# Designing a minibinder against RfaH

The target was RfaH from Dissulfuribacter thermophilus, a transcriptional activator.

Target sequence: MEMVKKWYAVRTKPRREFYAKDNLVRQGFETYLPVVKKLISHARKKQIEPRPFFAGYLFLHLSPEECNWTTINSTYGVLSAVRFGDVYPPVPDGLIAELKAREDSSGNIVLDPLKTVPFKPGDKVLVRKGEGLIEAIFTEMNSEDRAIVLIELLKRQIKVEVPIEYLETY

Starting binder, 79 residues: MERMSKKEFRKKYRYLKRIAKNKRIYRKDRRNARRLAKILKKSYKKGESLLDVIFKIKGLPDDDFSDDSSRILFKLFFA

Backbone model:
Amino acid sequence: MEMVKKWYAVRTKPRREFYAKDNLVRQGFETYLPVVKKLISHARKKQIEPRPFFAGYLFLHLSPEECNWTTINSTYGVLSAVRFGDVYPPVPDGLIAELKAREDSSGNIVLDPLKTVPFKPGDKVLVRKGEGLIEAIFTEMNSEDRAIVLIELLKRQIKVEVPIEYLETY
Amino acid sequence: MERMSKKEFRKKYRYLKRIAKNKRIYRKDRRNARRLAKILKKSYKKGESLLDVIFKIKGLPDDDFSDDSSRILFKLFFA
């Protein structure tokens, strides 16, 4: 009897998601660690880096009758597989497929999947301000119709929330 | 994902409200629980899925998402 694989969630140590993933992959597990690009400040410079979509979590694709939960739970970087009582529940059907369907061509999840915006995190864009256009960096959608951009002012980068309709491709 | 049933919504909403009032939880995480509860209620009224709620909260311009906030968020899938 062939057993169907399902997706399970694993808690990792704080900021050890990629470390835990690497260790689980070395043990032969099929893993998924969803990422989103996030604006990070470092030494007064802002940059966009991949960050876990669910901080402290990743996913394993496995058959529960054929796995060793003790091995998973003792893996470096792993706190424990997610469980309620004595049961390790699979994640809801279709969750992983929907997350993957929302990834861009670089493998990063896009936070506004219901709107087709022509911009991705890190894209250089033009922002309409009065009669002129200002160069900015697109970071993320803030709401259904507003975006967060970085504008350089006096050699500093400033977050500004603007209507999406004021953004133009560079 | 499927839209939330009324029973699922009530259970998840009560969970978030309980977190929001628990003084043993850091103030920023209680704030995130309140924001989640508000978004969950709006999404439920619109017939949206739990994943839609997750994407809305992750799209907010707030980098102060602790590990405890992530645990609160993730437990919604299993509550």

The site on the target included Phe53 and Phe54 in a loop, Tyr57 and Phe59 in a strand, a helix bearing Leu95 and Leu99, and the stretch from Met141 to Glu144. The binder faced it mainly with helices 3 and 4. Each trial made substitutions in the best binder so far, called the incumbent. Every structure and every gain, loss or tie described here was computed, not measured.

## Trial 1: L51Q and F55Q

In binder helix 3, Leu51 lay against target Leu95 and Glu98, and Phe55 against Phe53, Leu99, Arg102, Ile109 and Leu111. With both changed to glutamine, the binder was predicted to bind far worse. No reliable pose emerged. Polar amides probably suited this largely hydrophobic surface poorly, though the two effects could not be separated.

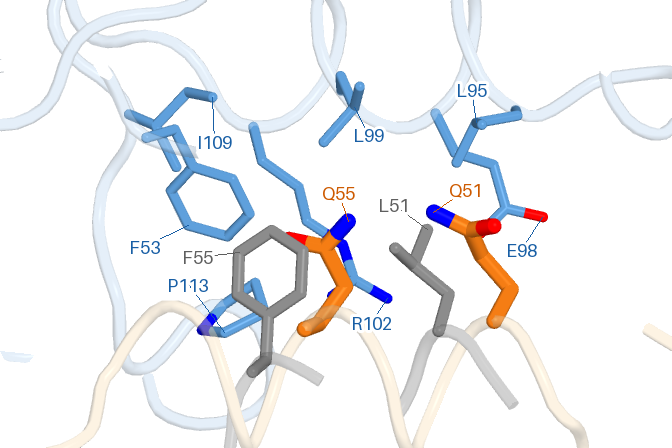
L51Q and F55Q overlaid on the earlier pose near target Phe53, Leu95 and Leu99, with old side chains gray, new ones orange and target residues blue. Only one of the repeated predictions is pictured each time, with dashes for its possible hydrogen bonds; only those that persist from model to model count as bonds in the text.

## Trial 2: L51I

L51I altered only the branching of the side chain that met target Leu95 and Glu98. The modelled complex stayed about as stable, and the incumbent was retained. Ile51 kept Glu98 but lost Leu95, while binder Met1 left target Pro92. The exact hydrophobic shape here apparently mattered little.

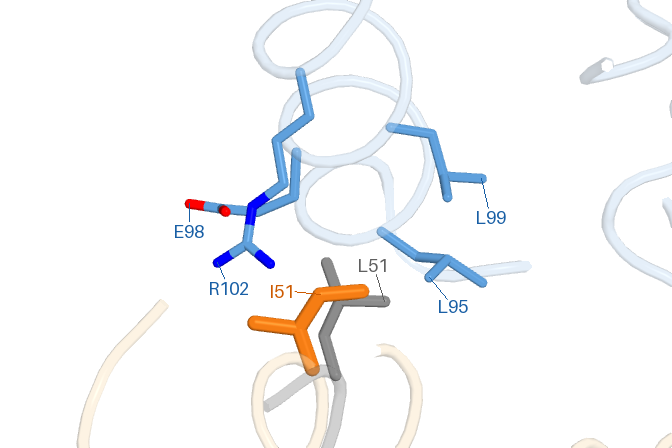
L51I beside target Leu95, Glu98, Leu99 and Arg102.

## Trial 3: K58R

Lys58, in binder helix 3, rested on target Phe53 and hydrogen-bonded to its backbone. For the K58R variant, predicted affinity held steady, so lysine stayed. Arginine preserved both interactions and added a backbone hydrogen bond with target Lys38. It also brought its positive charge near that lysine, which may have cancelled the gain.

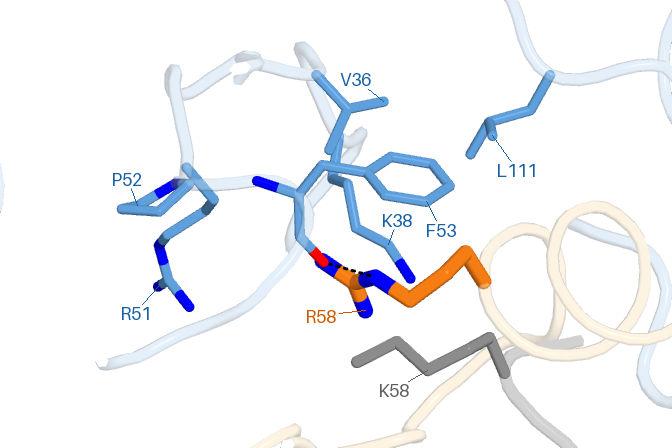
K58R with target Lys38, Pro52 and Phe53.

## Trial 4: D63F and R71I

Binder Asp63, in helix 3, formed a salt bridge with target Lys159, while Arg71, in helix 4, sat near the like-charged target Arg11. When both became hydrophobic, the binder was expected to bind worse. The pose moved, Phe63 found no lasting partner, and Ile71 only grazed target Tyr57. Losing the salt bridge may have outweighed any relief of repulsion, but neither substitution was tested alone.

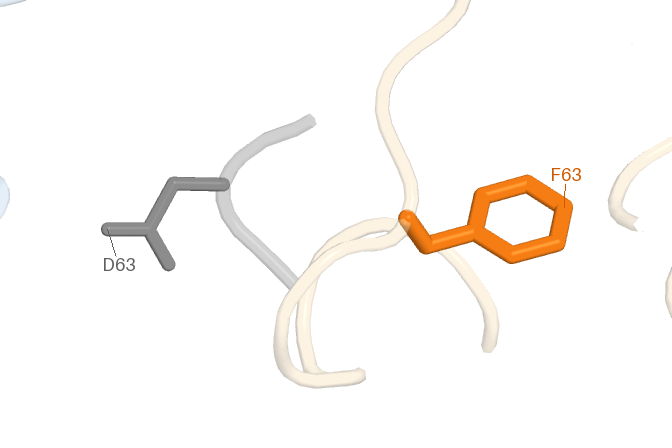
D63F, with the old binder overlaid on the new pose and no target residue near enough to draw.

## Trial 5: D67E

Asp67, in binder helix 4, just brushed target Ala55. Owing to D67E, which added a methylene, the modelled complex weakened. Glu67 reached Ala55 more fully, but binder Met1 lost target Pro92 and binder Leu51 lost target Leu95. Similar losses had been harmless in trial 2, so the contacts did not explain the decline.

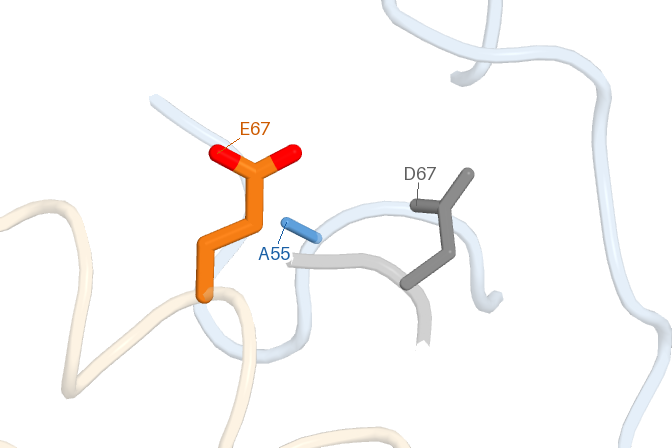
D67E near target Ala55, with the old binder overlaid on the new pose.

## Trial 6: F74Y and K75R

In binder helix 4, Phe74 nestled among target Ala9, Phe54, Tyr57 and Phe59, whereas Lys75 had no regular partner. For the F74Y and K75R variant, predicted affinity fell sharply. It had no dependable pose. Burying a hydroxyl in a hydrophobic pocket is costly and was the likelier cause, although the arginine could have contributed.

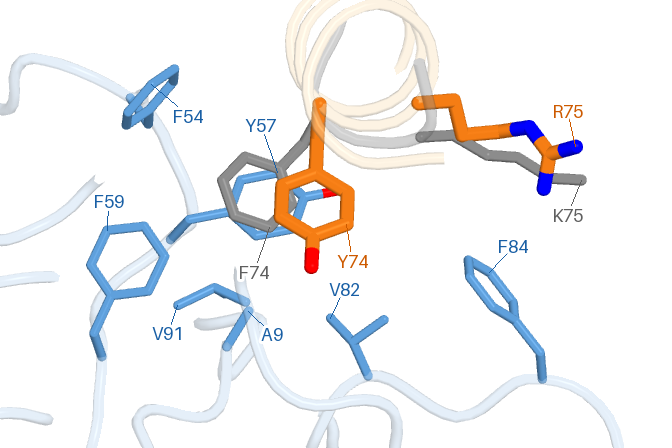
F74Y and K75R with target Ala9, Phe54, Tyr57 and Phe59.

## Trial 7: F55Y and P61Y

Binder Phe55 covered target Phe53, Leu99, Arg102, Ile109 and Leu111, and Pro61, further along helix 3, touched target Asn142. With tyrosine at both positions, the binder was predicted to bind better, and it became the incumbent.

Tyr55 kept Phe53, Leu99 and Arg102 but gave up Ile109 and Leu111. Tyr61 leaned on target Met141 and hydrogen-bonded to the backbone of Met141 and Asn142, bonds that a proline side chain cannot make. Binder Asp62 also gained a salt bridge with target Lys38. These additions plausibly helped, but neither tyrosine could be credited alone.

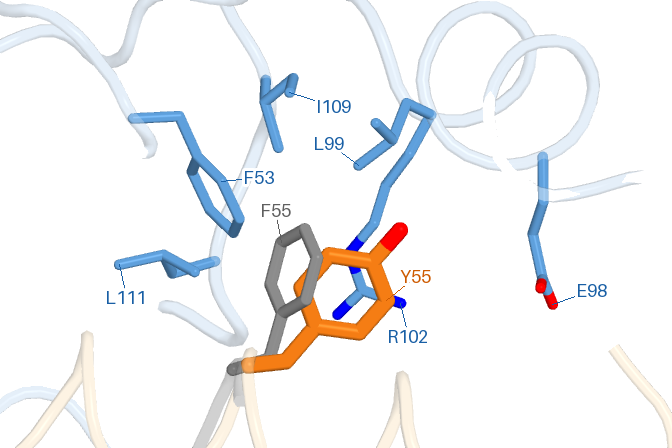
F55Y near target Phe53, Leu99 and Arg102, with the old binder overlaid on the new pose.

## Trial 8: F78M

Phe78, in binder helix 4, sat against target Phe84, Pro89 and Val91. Owing to F78M, the computed complex weakened. Methionine kept Phe84 and Val91 but missed Pro89, and binder Phe77 lost target Phe54. A flexible chain probably fitted this hollow less well than the flat phenyl ring.

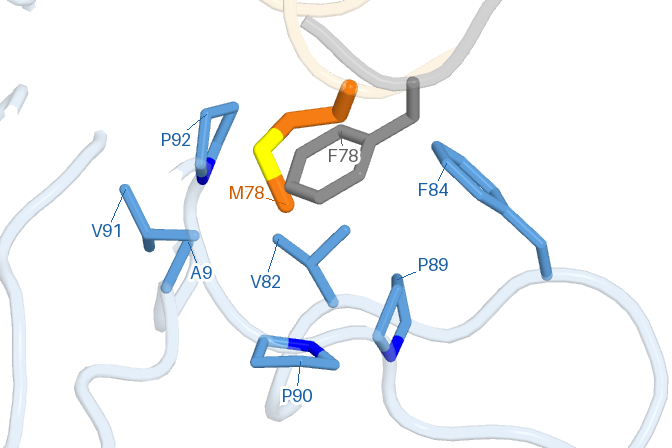
F78M among target Phe84, Pro89 and Val91.

## Trial 9: R35H and K42R

In binder helix 2, Arg35 formed a salt bridge with target Glu140, and Lys42 another with target Asp145. For the R35H and K42R variant, predicted affinity declined steeply. The binder could not be placed reliably. Histidine, shorter and mostly uncharged, was the more suspect substitution, since arginine preserved the charge at position 42.

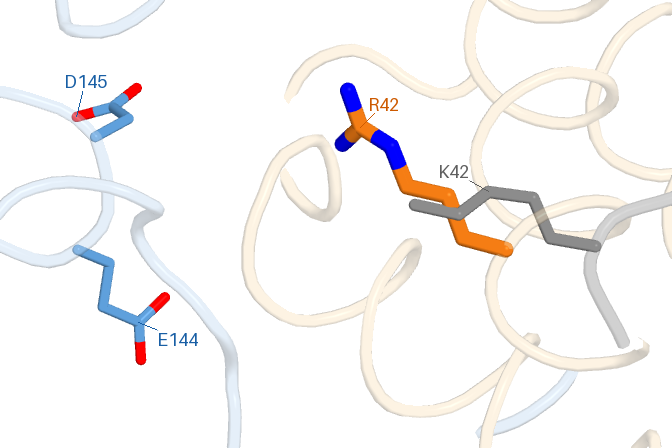
K42R beside target Glu144 and Asp145.

## Trial 10: R35M and K46G

These substitutions removed binder Arg35, paired with target Glu140, and Lys46, which then only skimmed target Glu144. With both made, the binder was expected to bind far worse. Its pose changed, and neither new residue held a contact. As in trial 9, losing the charge at position 35 was a plausible cause, but glycine could also have loosened helix 2.

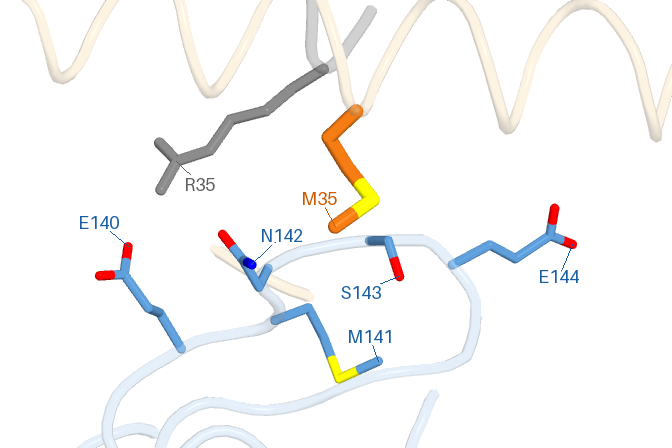
R35M near the target stretch from Glu140 to Glu144.

## Trial 11: F78W

F78W enlarged the binder ring that met target Phe84, Pro89 and Val91. The modelled complex weakened as a result. Tryptophan kept Pro89 and Val91, reached target Ala9, Val82 and Pro90, and hydrogen-bonded to the Pro90 backbone. However, it left Phe84, and binder Asp62 lost its bridge to target Lys38. Taken with trial 8, this suggested that fit mattered more here than added contact.

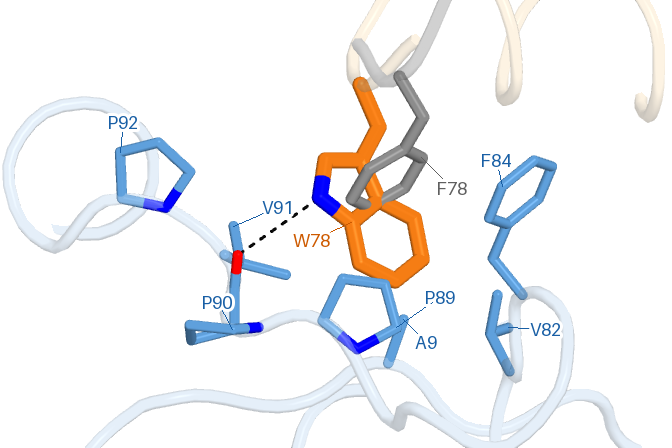
F78W among target Ala9, Val82, Phe84, Pro89, Pro90 and Val91.

## Trial 12: K56P

Lys56, within binder helix 3, made a salt bridge with target Glu144. For the K56P variant, predicted affinity dropped greatly. Pro56 had no stable contact and the binder repositioned, although its Asp52 gained a bridge to target Arg102. Proline lacks both a charge and a backbone amide hydrogen, so it probably disturbed the helix as well as removing the ion pair.

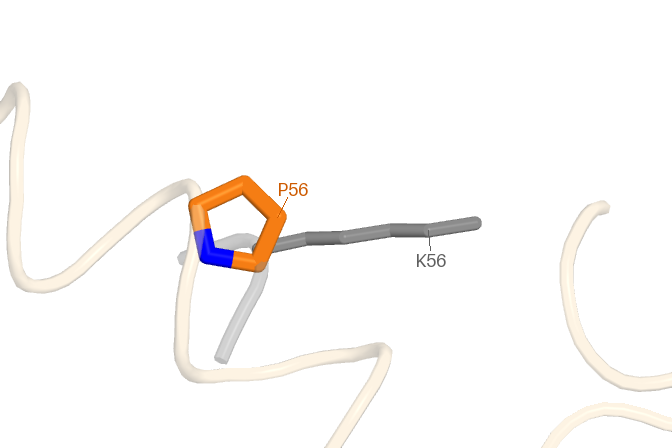
K56P, with the old binder overlaid on the new pose and no target residue within drawing range.

## Trial 13: F77N

Phe77, in binder helix 4, contacted target Phe54, Pro92 and Leu95. With F77N, the binder was predicted to bind about equally well, and the incumbent stood. Asparagine retained only Pro92. New salt bridges, from binder Asp52 to target Arg102 and binder Asp62 to target Arg51, may have offset the lost packing.

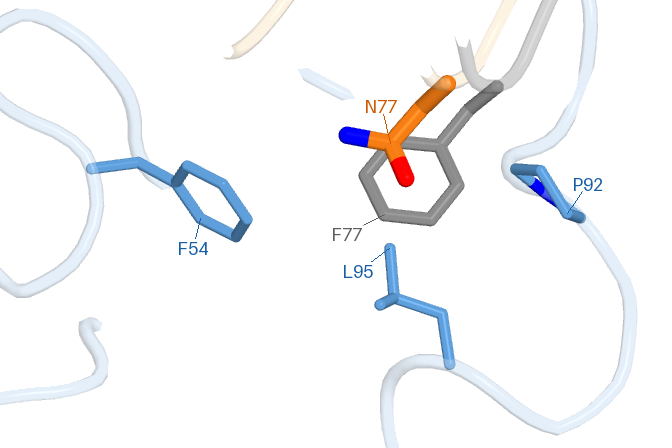
F77N with target Phe54, Pro92 and Leu95.

## Trial 14: G59L

Gly59, in binder helix 3, made only glancing contact with target Leu111. Owing to G59L, the modelled complex strengthened, and this variant became the incumbent. Leucine packed against Leu111, probably filling space that glycine had left empty, and its greater helix propensity may also have helped. The gain came even though binder Glu48 approached the like-charged target Glu144 and binder Ser70 lost its packing against target Ala55.

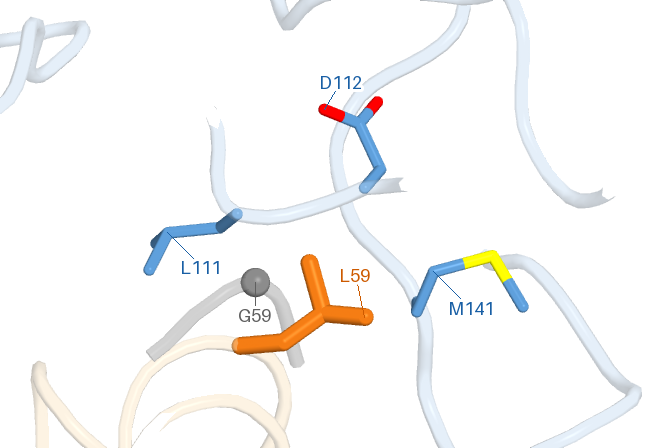
G59L beside target Leu111, Asp112 and Met141.

## Trial 15: F74I

Binder Phe74 occupied the pocket of target Ala9, Phe54, Tyr57 and Phe59. For the F74I variant, predicted affinity held steady, and phenylalanine was kept. Isoleucine lost Ala9 but still met the aromatic residues. Nearby, binder Ser70 engaged target Ala55 and binder Leu73 reached target Phe54, while binder Asp67 lost a bridge to target Arg15. Read with trial 6, this suggested that the pocket needed a nonpolar occupant, though not necessarily a ring.

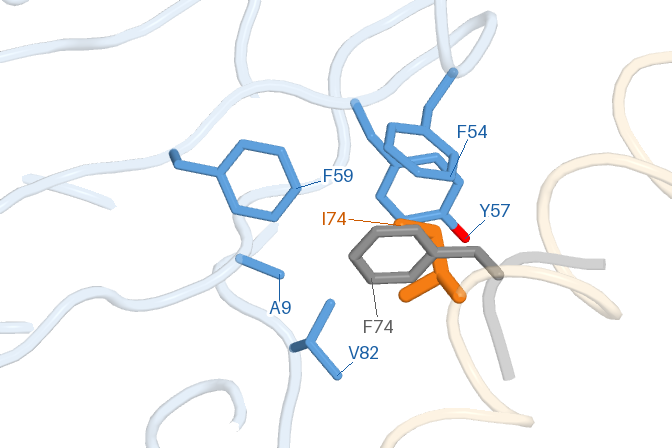
F74I with target Ala9, Phe54, Tyr57 and Phe59.

## Trial 16: L73F

Leu73, in binder helix 4, had no persistent contact with the target. With L73F, the binder was expected to bind far worse. The new ring did reach target Phe54, so the contacts offered no explanation. Its bulk may have strained the binder's own packing.

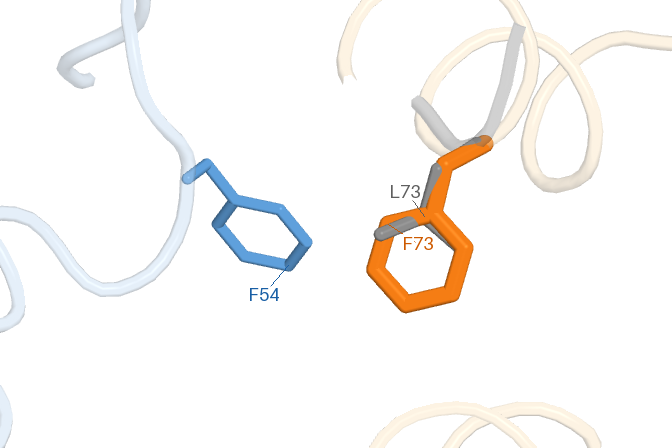
L73F beside target Phe54.

## Trial 17: K58R

Binder Lys58 still hydrogen-bonded to the backbone of target Phe53, and now packed against both Phe53 and Leu111. Owing to K58R, the modelled complex weakened greatly. Arginine kept these contacts and added a hydrogen bond to the backbone of target Pro52, but the pose shifted. Binder Lys46 lost its bridge to target Glu144, and binder Leu51 lost target Leu99. The same substitution had been neutral in trial 3, so the since-altered neighbors at positions 55, 59 and 61 may have left less room for it.

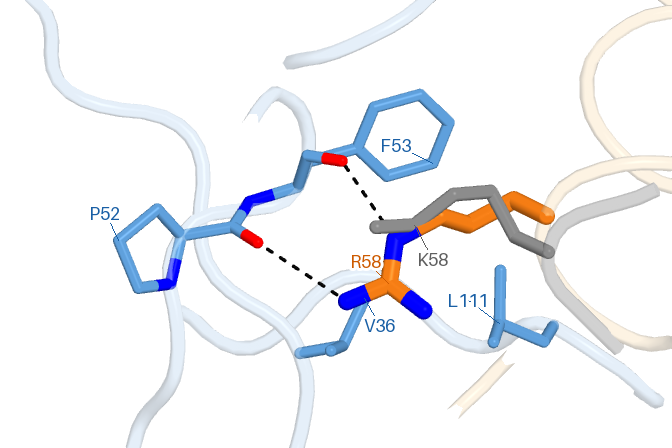
K58R with target Val36, Pro52, Phe53 and Leu111.

## What this target wanted from a binder

The best design came from trial 14 and carried F55Y, G59L and P61Y. It had a confidently modelled interface and was predicted to bind far better than the start.

Final binder: MERMSKKEFRKKYRYLKRIAKNKRIYRKDRRNARRLAKILKKSYKKGESLLDVIYKIKLLYDDDFSDDSSRILFKLFFA

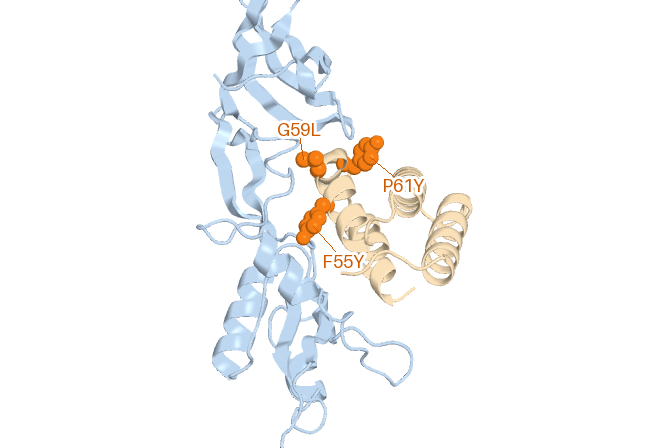
The final complex, with the target pale blue, the binder pale orange and the side chains changed from the start as orange spheres.

On binder helix 3, the predictions favored leucine or isoleucine at 51, near target Leu95 and Glu98, an aromatic ring at 55 against Phe53 and Leu99, and leucine at 59 against Leu111. Lysine was the safer choice at 58, bonding to the Phe53 backbone. Tyr61 arrived as part of a favorable pair, but in the final model binder Leu60 made the contacts with target Met141 and Asn142.

On helix 4, the predictions favored phenylalanine or isoleucine at 74, in the pocket of target Phe54, Tyr57 and Phe59, and phenylalanine at 78, against Phe84, Pro89 and Val91. Position 77 tolerated a smaller, polar residue.

Around these patches, they favored keeping complementary charges: binder Lys46 and Lys56 toward target Glu144, Asp62 and Asp63 toward target Lys38, and probably binder Arg35, although of these only position 56 was changed alone. They argued against proline at 56, phenylalanine at 73, glutamate at 67 and, less certainly, glutamines at 51 and 55 or a hydroxyl at 74. Extra contacts did not by themselves improve predicted binding, and a substitution tolerated in one design could be costly in another.